# Side-chain replacements in an antibody Fv against a DUF1858 protein

The target is a DUF1858 domain-containing protein from Aquificaceae: MAAVMRFSEDMPLTTLLEIAPECEEILMNYGLKKIKEDGVYEIVVPRLTIKGFITLMNLKEEQKEELVSKLEEIYNKKLSGG

The starting Fv, with its heavy chain (HC) and light chain (LC) each numbered sequentially: VH: EVQLVESGGGLVQPGGSLRLSCAASGYTISDSNMNWVRQAPGKGLEWVGRINAETGSTQYSGKFKGRFTISADTSKNTAYLQMNSLRAEDTAVYYCARGNRKGFFALDVWGQGTLVTVSS VL: DIQMTQSPSSLSASVGDRVTITCRSSQSILQDVFNPLLEWYQQKPGKAPKLLIYKASSLQSGVPSRFSGSGSGTDFTLTISSLQPEDFATYYCFQFNIGSSTFGQGTKVEIK

All structures and effects described here are computed predictions, not measurements, and real binding may differ.

## Trial 1: LC I98V

LC I98, in CDR-L3, rests against target V44 and L56. With valine in its place, the predicted interaction is reinforced, and this variant becomes the reference, the design against which new trials are judged. V98 keeps both partners, and HC S57 picks up a contact with target E37. The shorter side chain may let the surfaces settle together, although the contacts hardly explain the gain.

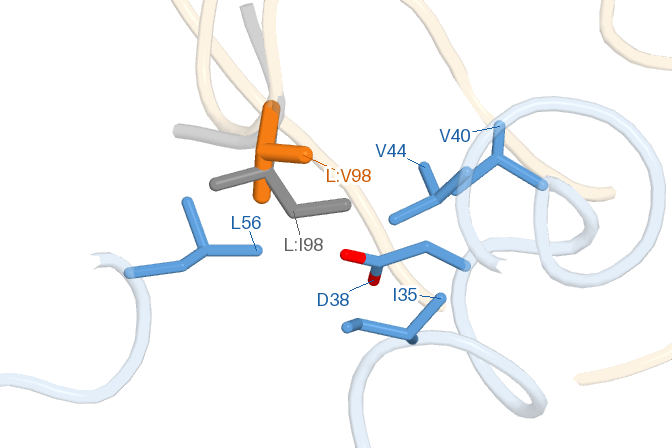
LC I98V, with the old side chain in gray, the new one in orange, and target I35, D38, V40, V44 and L56 in blue. Dashes in these pictures mark polar contacts in a single prediction; the text goes by what most predictions agree on, which may be fewer bonds.

## Trial 2: HC S57F + LC L37R

HC S57, in CDR-H2, hydrogen-bonds to target K34 and D38 and touches E37, while LC L37, in CDR-L1, lies against target I43 and R47. The prediction for this pair is sharply reduced binding, with no reliable placement of the Fv. Phenylalanine cannot make the serine's hydrogen bonds, and arginine brings positive charge toward target R47, so either could be responsible.

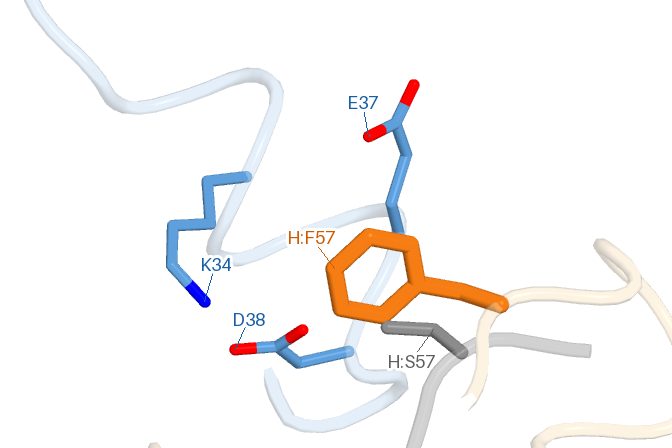
HC S57F with target K34, E37 and D38.

## Trial 3: HC G103D

HC G103, in CDR-H3, hydrogen-bonds to target R47 through its backbone. Aspartate renders the modelled Fv far less potent at binding. The complex is too uncertain for its contacts to be read. An acid near arginine looks attractive, but glycine may permit a loop conformation or a close approach that aspartate does not.

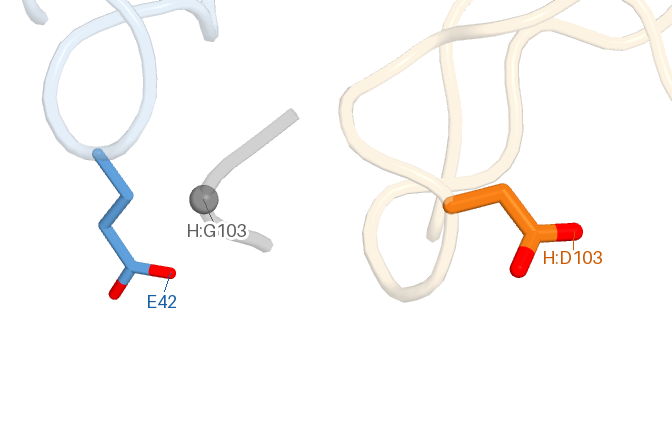
HC G103D laid onto the reference pose, with target E42.

## Trial 4: HC F105L

The ring of HC F105, also in CDR-H3, sits on target I43. Leucine here is expected to lower affinity. L105 reaches both target V40 and I43, but the backbone hydrogen bond from HC G103 to target R47 disappears. Since the hydrophobic contact survives, the cost may come from a shift in the surrounding loop.

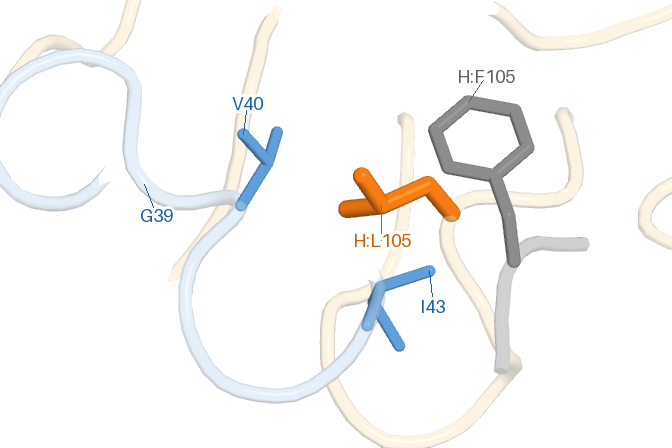
HC F105L with target G39, V40 and I43.

## Trial 5: LC F96Y

In the reference, LC F96 of CDR-L3 meets a hydrophobic cluster formed by target V40, I43 and V44. Predicted affinity for the tyrosine variant goes down steeply, and no dependable binding mode emerges. Tyrosine adds only a hydroxyl, which probably finds neither room nor a hydrogen-bond partner among these aliphatic side chains.

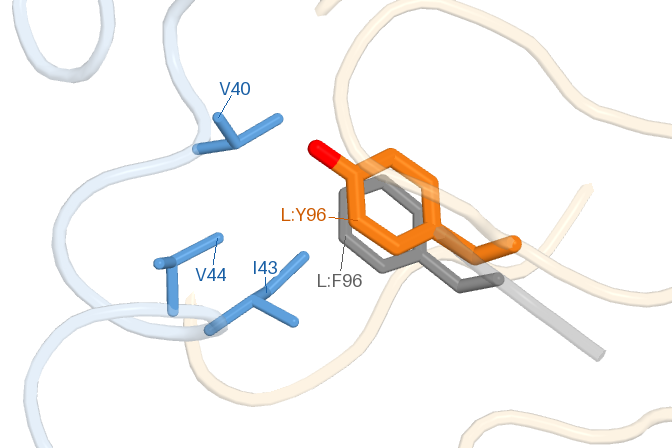
LC F96Y with target V40, I43 and V44.

## Trial 6: HC S57M

This time HC S57, with its hydrogen bonds to target K34 and D38, is replaced alone. For the methionine variant, the computed strength of binding shrinks greatly, and the position of the Fv becomes uncertain. A change at this serine is therefore enough to unsettle the model, presumably because a long nonpolar chain cannot stand in for a compact hydroxyl.

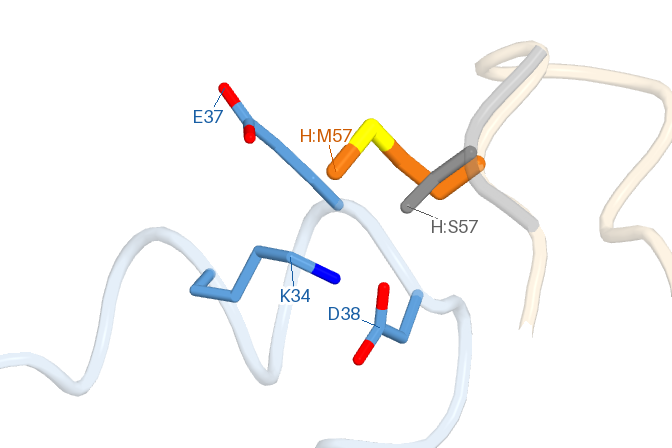
HC S57M superposed on the reference pose, with target K34, E37 and D38.

## Trial 7: HC S57P + LC L30I

HC S57 bridges target K34 and D38, and LC L30, in CDR-L1, leans on target V44 and L48. With both replaced, the predicted interaction is severely undermined, leaving no trustworthy complex. Proline removes the hydroxyl and restricts the backbone, while isoleucine moves a branch closer to the main chain. Either might distort its loop, and their effects cannot be separated.

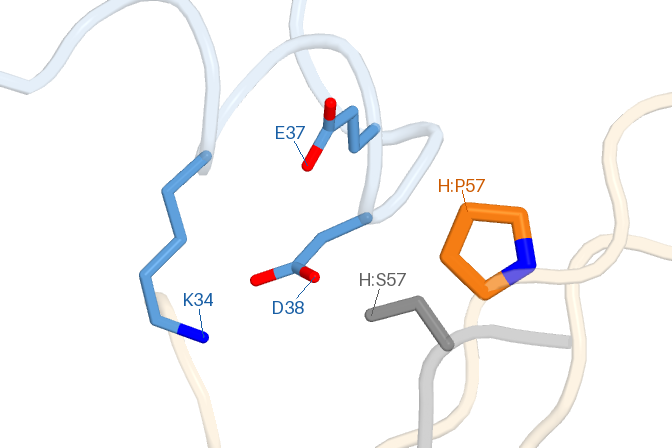
HC S57P with target K34, E37 and D38.

## Trial 8: HC N52E + LC F96V

HC N52, in CDR-H2, hydrogen-bonds to the backbone of target E37 and touches D38; LC F96 covers target V40, I43 and V44. Here the prediction is much weaker binding, again without a convincing docked arrangement. Glutamate is likely repelled by the two target acids, and valine may leave a cavity where the ring was, but neither can be singled out.

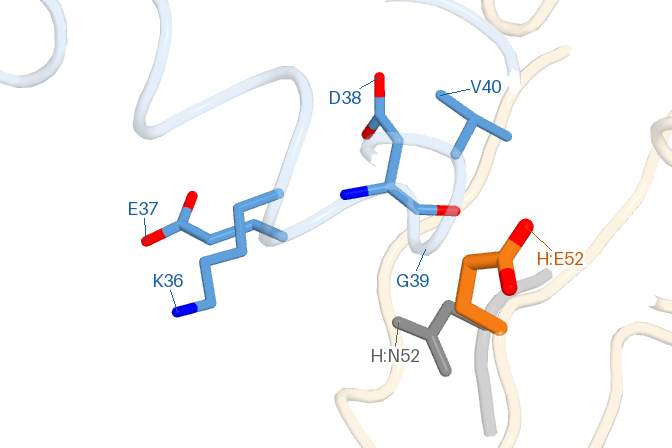
HC N52E laid onto the reference pose, with target K36 through V40.

## Trial 9: LC L30T

LC L30 offers a nonpolar surface to target V44 and L48. Threonine makes the Fv a less potent binder in the prediction. T30 has no consistent contact with the target, and new contacts from HC N52 to target G39 and from LC F34 to target R47 do not compensate. Threonine is probably too short and polar for this patch.

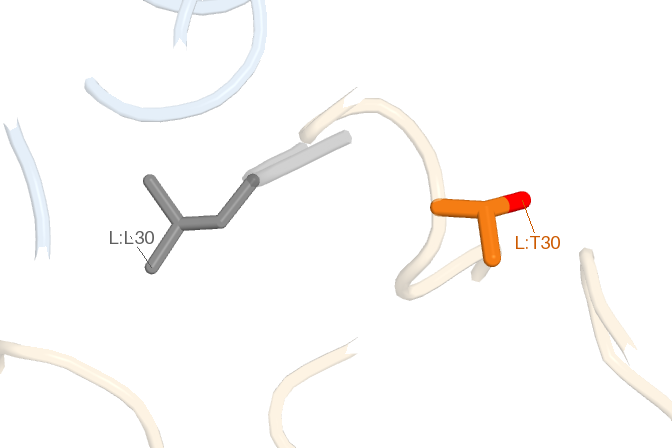
LC L30T with the old binder laid onto the new pose and no target residue near enough to draw.

## Trial 10: HC K102Y

HC K102, in CDR-H3, only grazes target E42. Tyrosine here is expected to lower affinity substantially. Y102 finds no lasting partner, and the interface rearranges. HC R101 gains a salt bridge to target E42, HC T58 a backbone hydrogen bond to target K34, and HC F105 a contact with target V40. Meanwhile, the hydrogen bonds from HC N33 to target D38 and from HC G103 to target R47 are lost. The lysine may matter indirectly, through its charge or the shape of the loop.

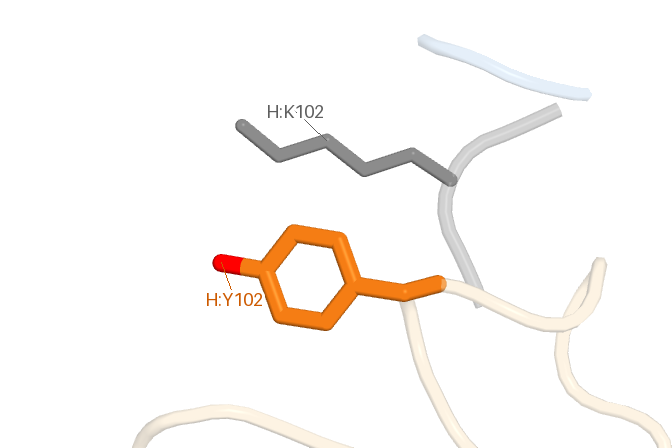
HC K102Y with the old binder laid onto the new pose and no target residue within drawing range.

## Trial 11: LC P36D

LC P36 lies in CDR-L1 and makes no persistent contact with the target. Predicted affinity for the aspartate variant goes up, and it becomes the reference, retaining LC I98V. D36 forms a salt bridge with target R47, which is the likely source of the gain. LC L30 also reaches target T55 and L56, and HC N52 touches target G39. Together these appear to outweigh losing the bond from HC G103 to target R47 and the contact between LC L37 and target I43.

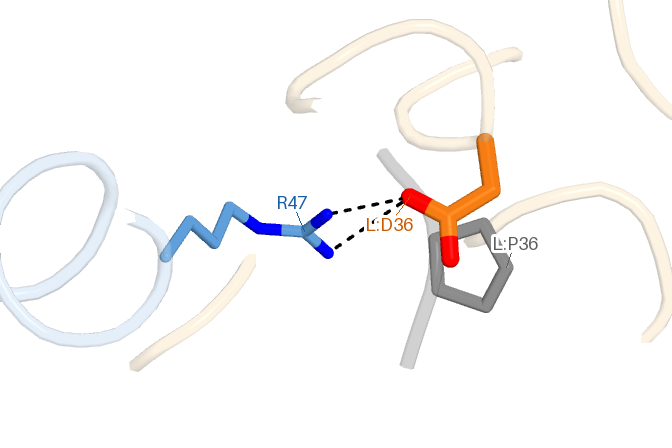
LC P36D with target R47.

## Trial 12: LC V33I

LC V33, in the same loop, lies against target R47 and hydrogen-bonds to it through the backbone. For the isoleucine variant, the modelled strength of binding shrinks. I33 touches target L48 as well as R47, but the hydrogen bond is gone. The added methyl group may push the backbone out of bonding position.

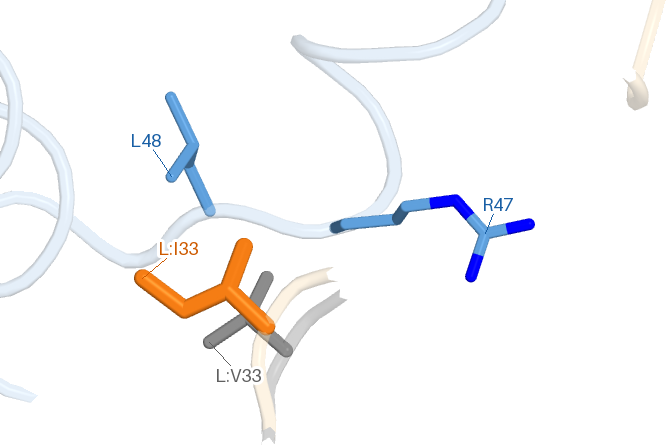
LC V33I with target R47 and L48.

## Trial 13: HC F105L + LC G99F

HC F105 contacts target I43, whereas LC G99, in CDR-L3, has no regular partner. With these two replacements the predicted interaction is reinforced, and both pass into the reference. LC F99 lies across target I35, L56 and M57, and HC L105 touches target V40 and I43. Among other adjustments, the HC T58 backbone bonds to target K34, and LC F96 trades target I43 for V44.

Burying an aromatic ring against hydrophobic side chains is the plausible explanation, since HC F105L alone is unfavorable in trial 4. That trial uses an earlier reference, however, and LC G99F is not tested alone.

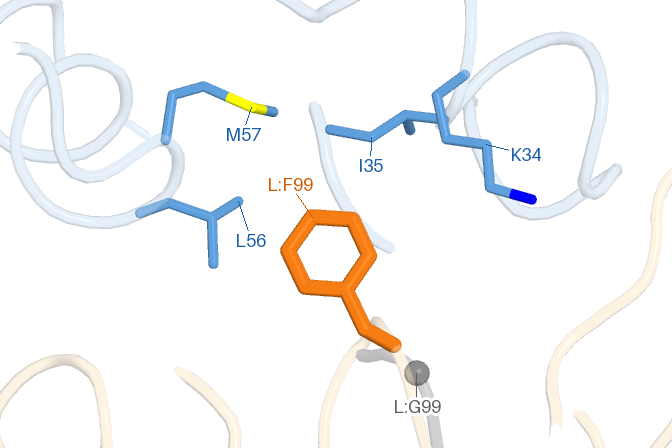
LC G99F with target K34, I35, L56 and M57.

## Trial 14: HC S57R + LC F99Y

HC S57 still hydrogen-bonds to target K34 and D38, and LC F99 covers target I35, L56 and M57. The call for this pair is a large loss of predicted binding. HC R57 exchanges the serine's hydrogen bonds for a salt bridge with target D38. LC Y99 stays on target L56 and bonds to its backbone, but leaves I35 and M57. The bond from HC T58 to target K34 also goes, along with some packing on target V40 and V44. The new polar contacts apparently cannot repay these losses, and either replacement could be at fault.

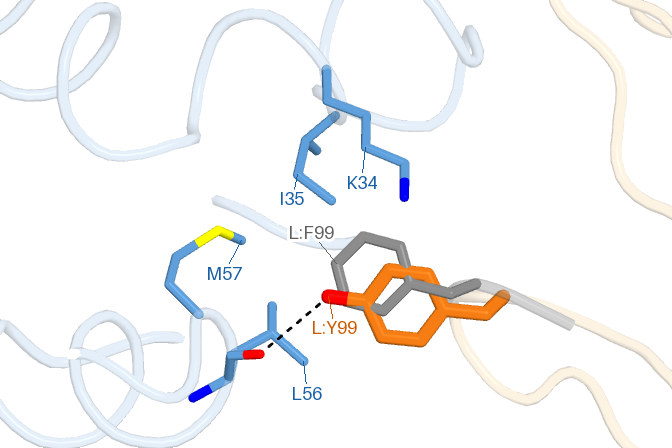
LC F99Y with target K34, I35, L56 and M57.

## Trial 15: HC S57L

Besides making its hydrogen bonds, HC S57 fits against target E37 and D38. Leucine renders the Fv far less potent at binding, according to the model. L57 keeps only the E37 contact, HC T58 loses its bond to target K34, and HC L105 comes off target V40, although LC F99 now touches K34. As with methionine, nonpolar bulk seems poorly suited to this charged site.

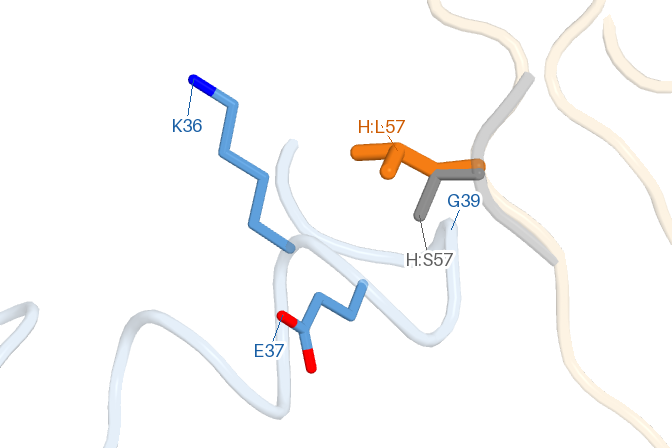
HC S57L with the old binder laid onto the new pose, showing target K36, E37 and G39.

## Trial 16: HC S57K

Lysine now replaces HC S57, the hydrogen-bond partner of target K34 and D38. This is expected to lower affinity, though less severely than leucine. K57 touches target E37 without forming a salt bridge, HC T58 again loses target K34, and LC F99 swaps target M57 for K34. Positive charge near the target acids may soften the penalty, but it does not restore the serine's bonds.

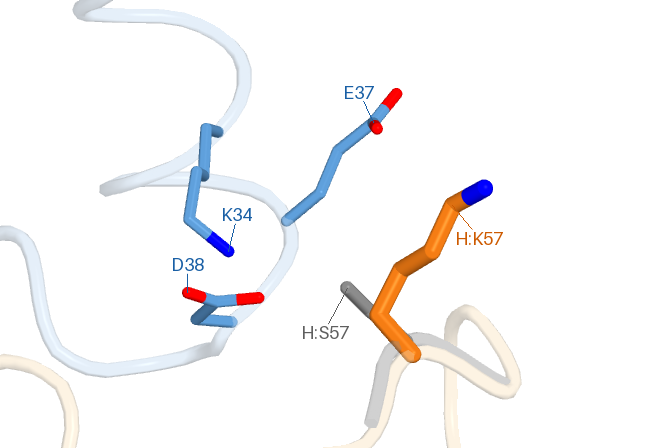
HC S57K with target K34, E37 and D38.

## The final design: HC F105L + LC P36D + LC I98V + LC G99F

The best design is the reference established in trial 13, which is predicted to bind far better than the starting Fv and has a confidently modelled interface.

Its sequence is: VH: EVQLVESGGGLVQPGGSLRLSCAASGYTISDSNMNWVRQAPGKGLEWVGRINAETGSTQYSGKFKGRFTISADTSKNTAYLQMNSLRAEDTAVYYCARGNRKGFLALDVWGQGTLVTVSS VL: DIQMTQSPSSLSASVGDRVTITCRSSQSILQDVFNDLLEWYQQKPGKAPKLLIYKASSLQSGVPSRFSGSGSGTDFTLTISSLQPEDFATYYCFQFNVFSSTFGQGTKVEIK

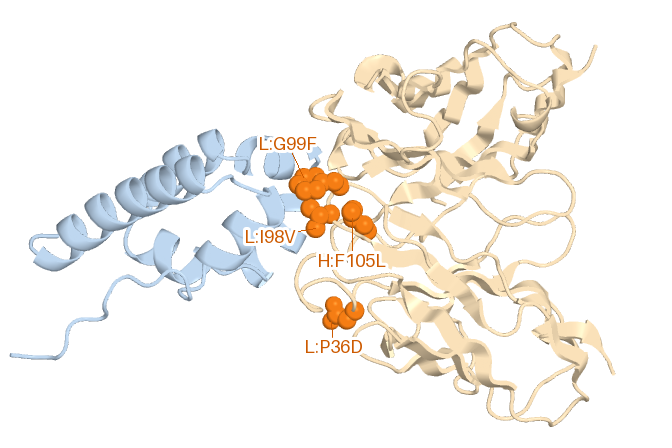
The whole final complex, with the target in pale blue, the binder in pale orange and the side chains that differ from the start as orange spheres.

## What this target wants from a binder

Around target K34, E37 and D38, the predictions favor compact, neutral hydrogen-bonding side chains, supplied by HC N33, N52, T55 and S57 along with Q59. HC S57 is best kept, since every variant that replaces it fares worse, even when it introduces a charge complementary to the acids.

On the target's hydrophobic surface, they favor well-fitted nonpolar residues: LC F96 and V98 over target V40, V44 and L56, LC L30 alongside, and LC F99 on target I35, L56 and M57. HC L105 covers target V40 and I43, but appears in a favored design only together with LC F99. Hydroxyl-bearing replacements are disfavored at LC positions 30 and 96, and possibly at 99.

At target R47, they favor an acid at LC position 36 and the backbone hydrogen bond of LC V33. Placement matters, because aspartate at HC position 103 is strongly disfavored. The predictions also argue for keeping HC K102 and G103, which have little side-chain contact with the target but may hold CDR-H3 in a suitable shape.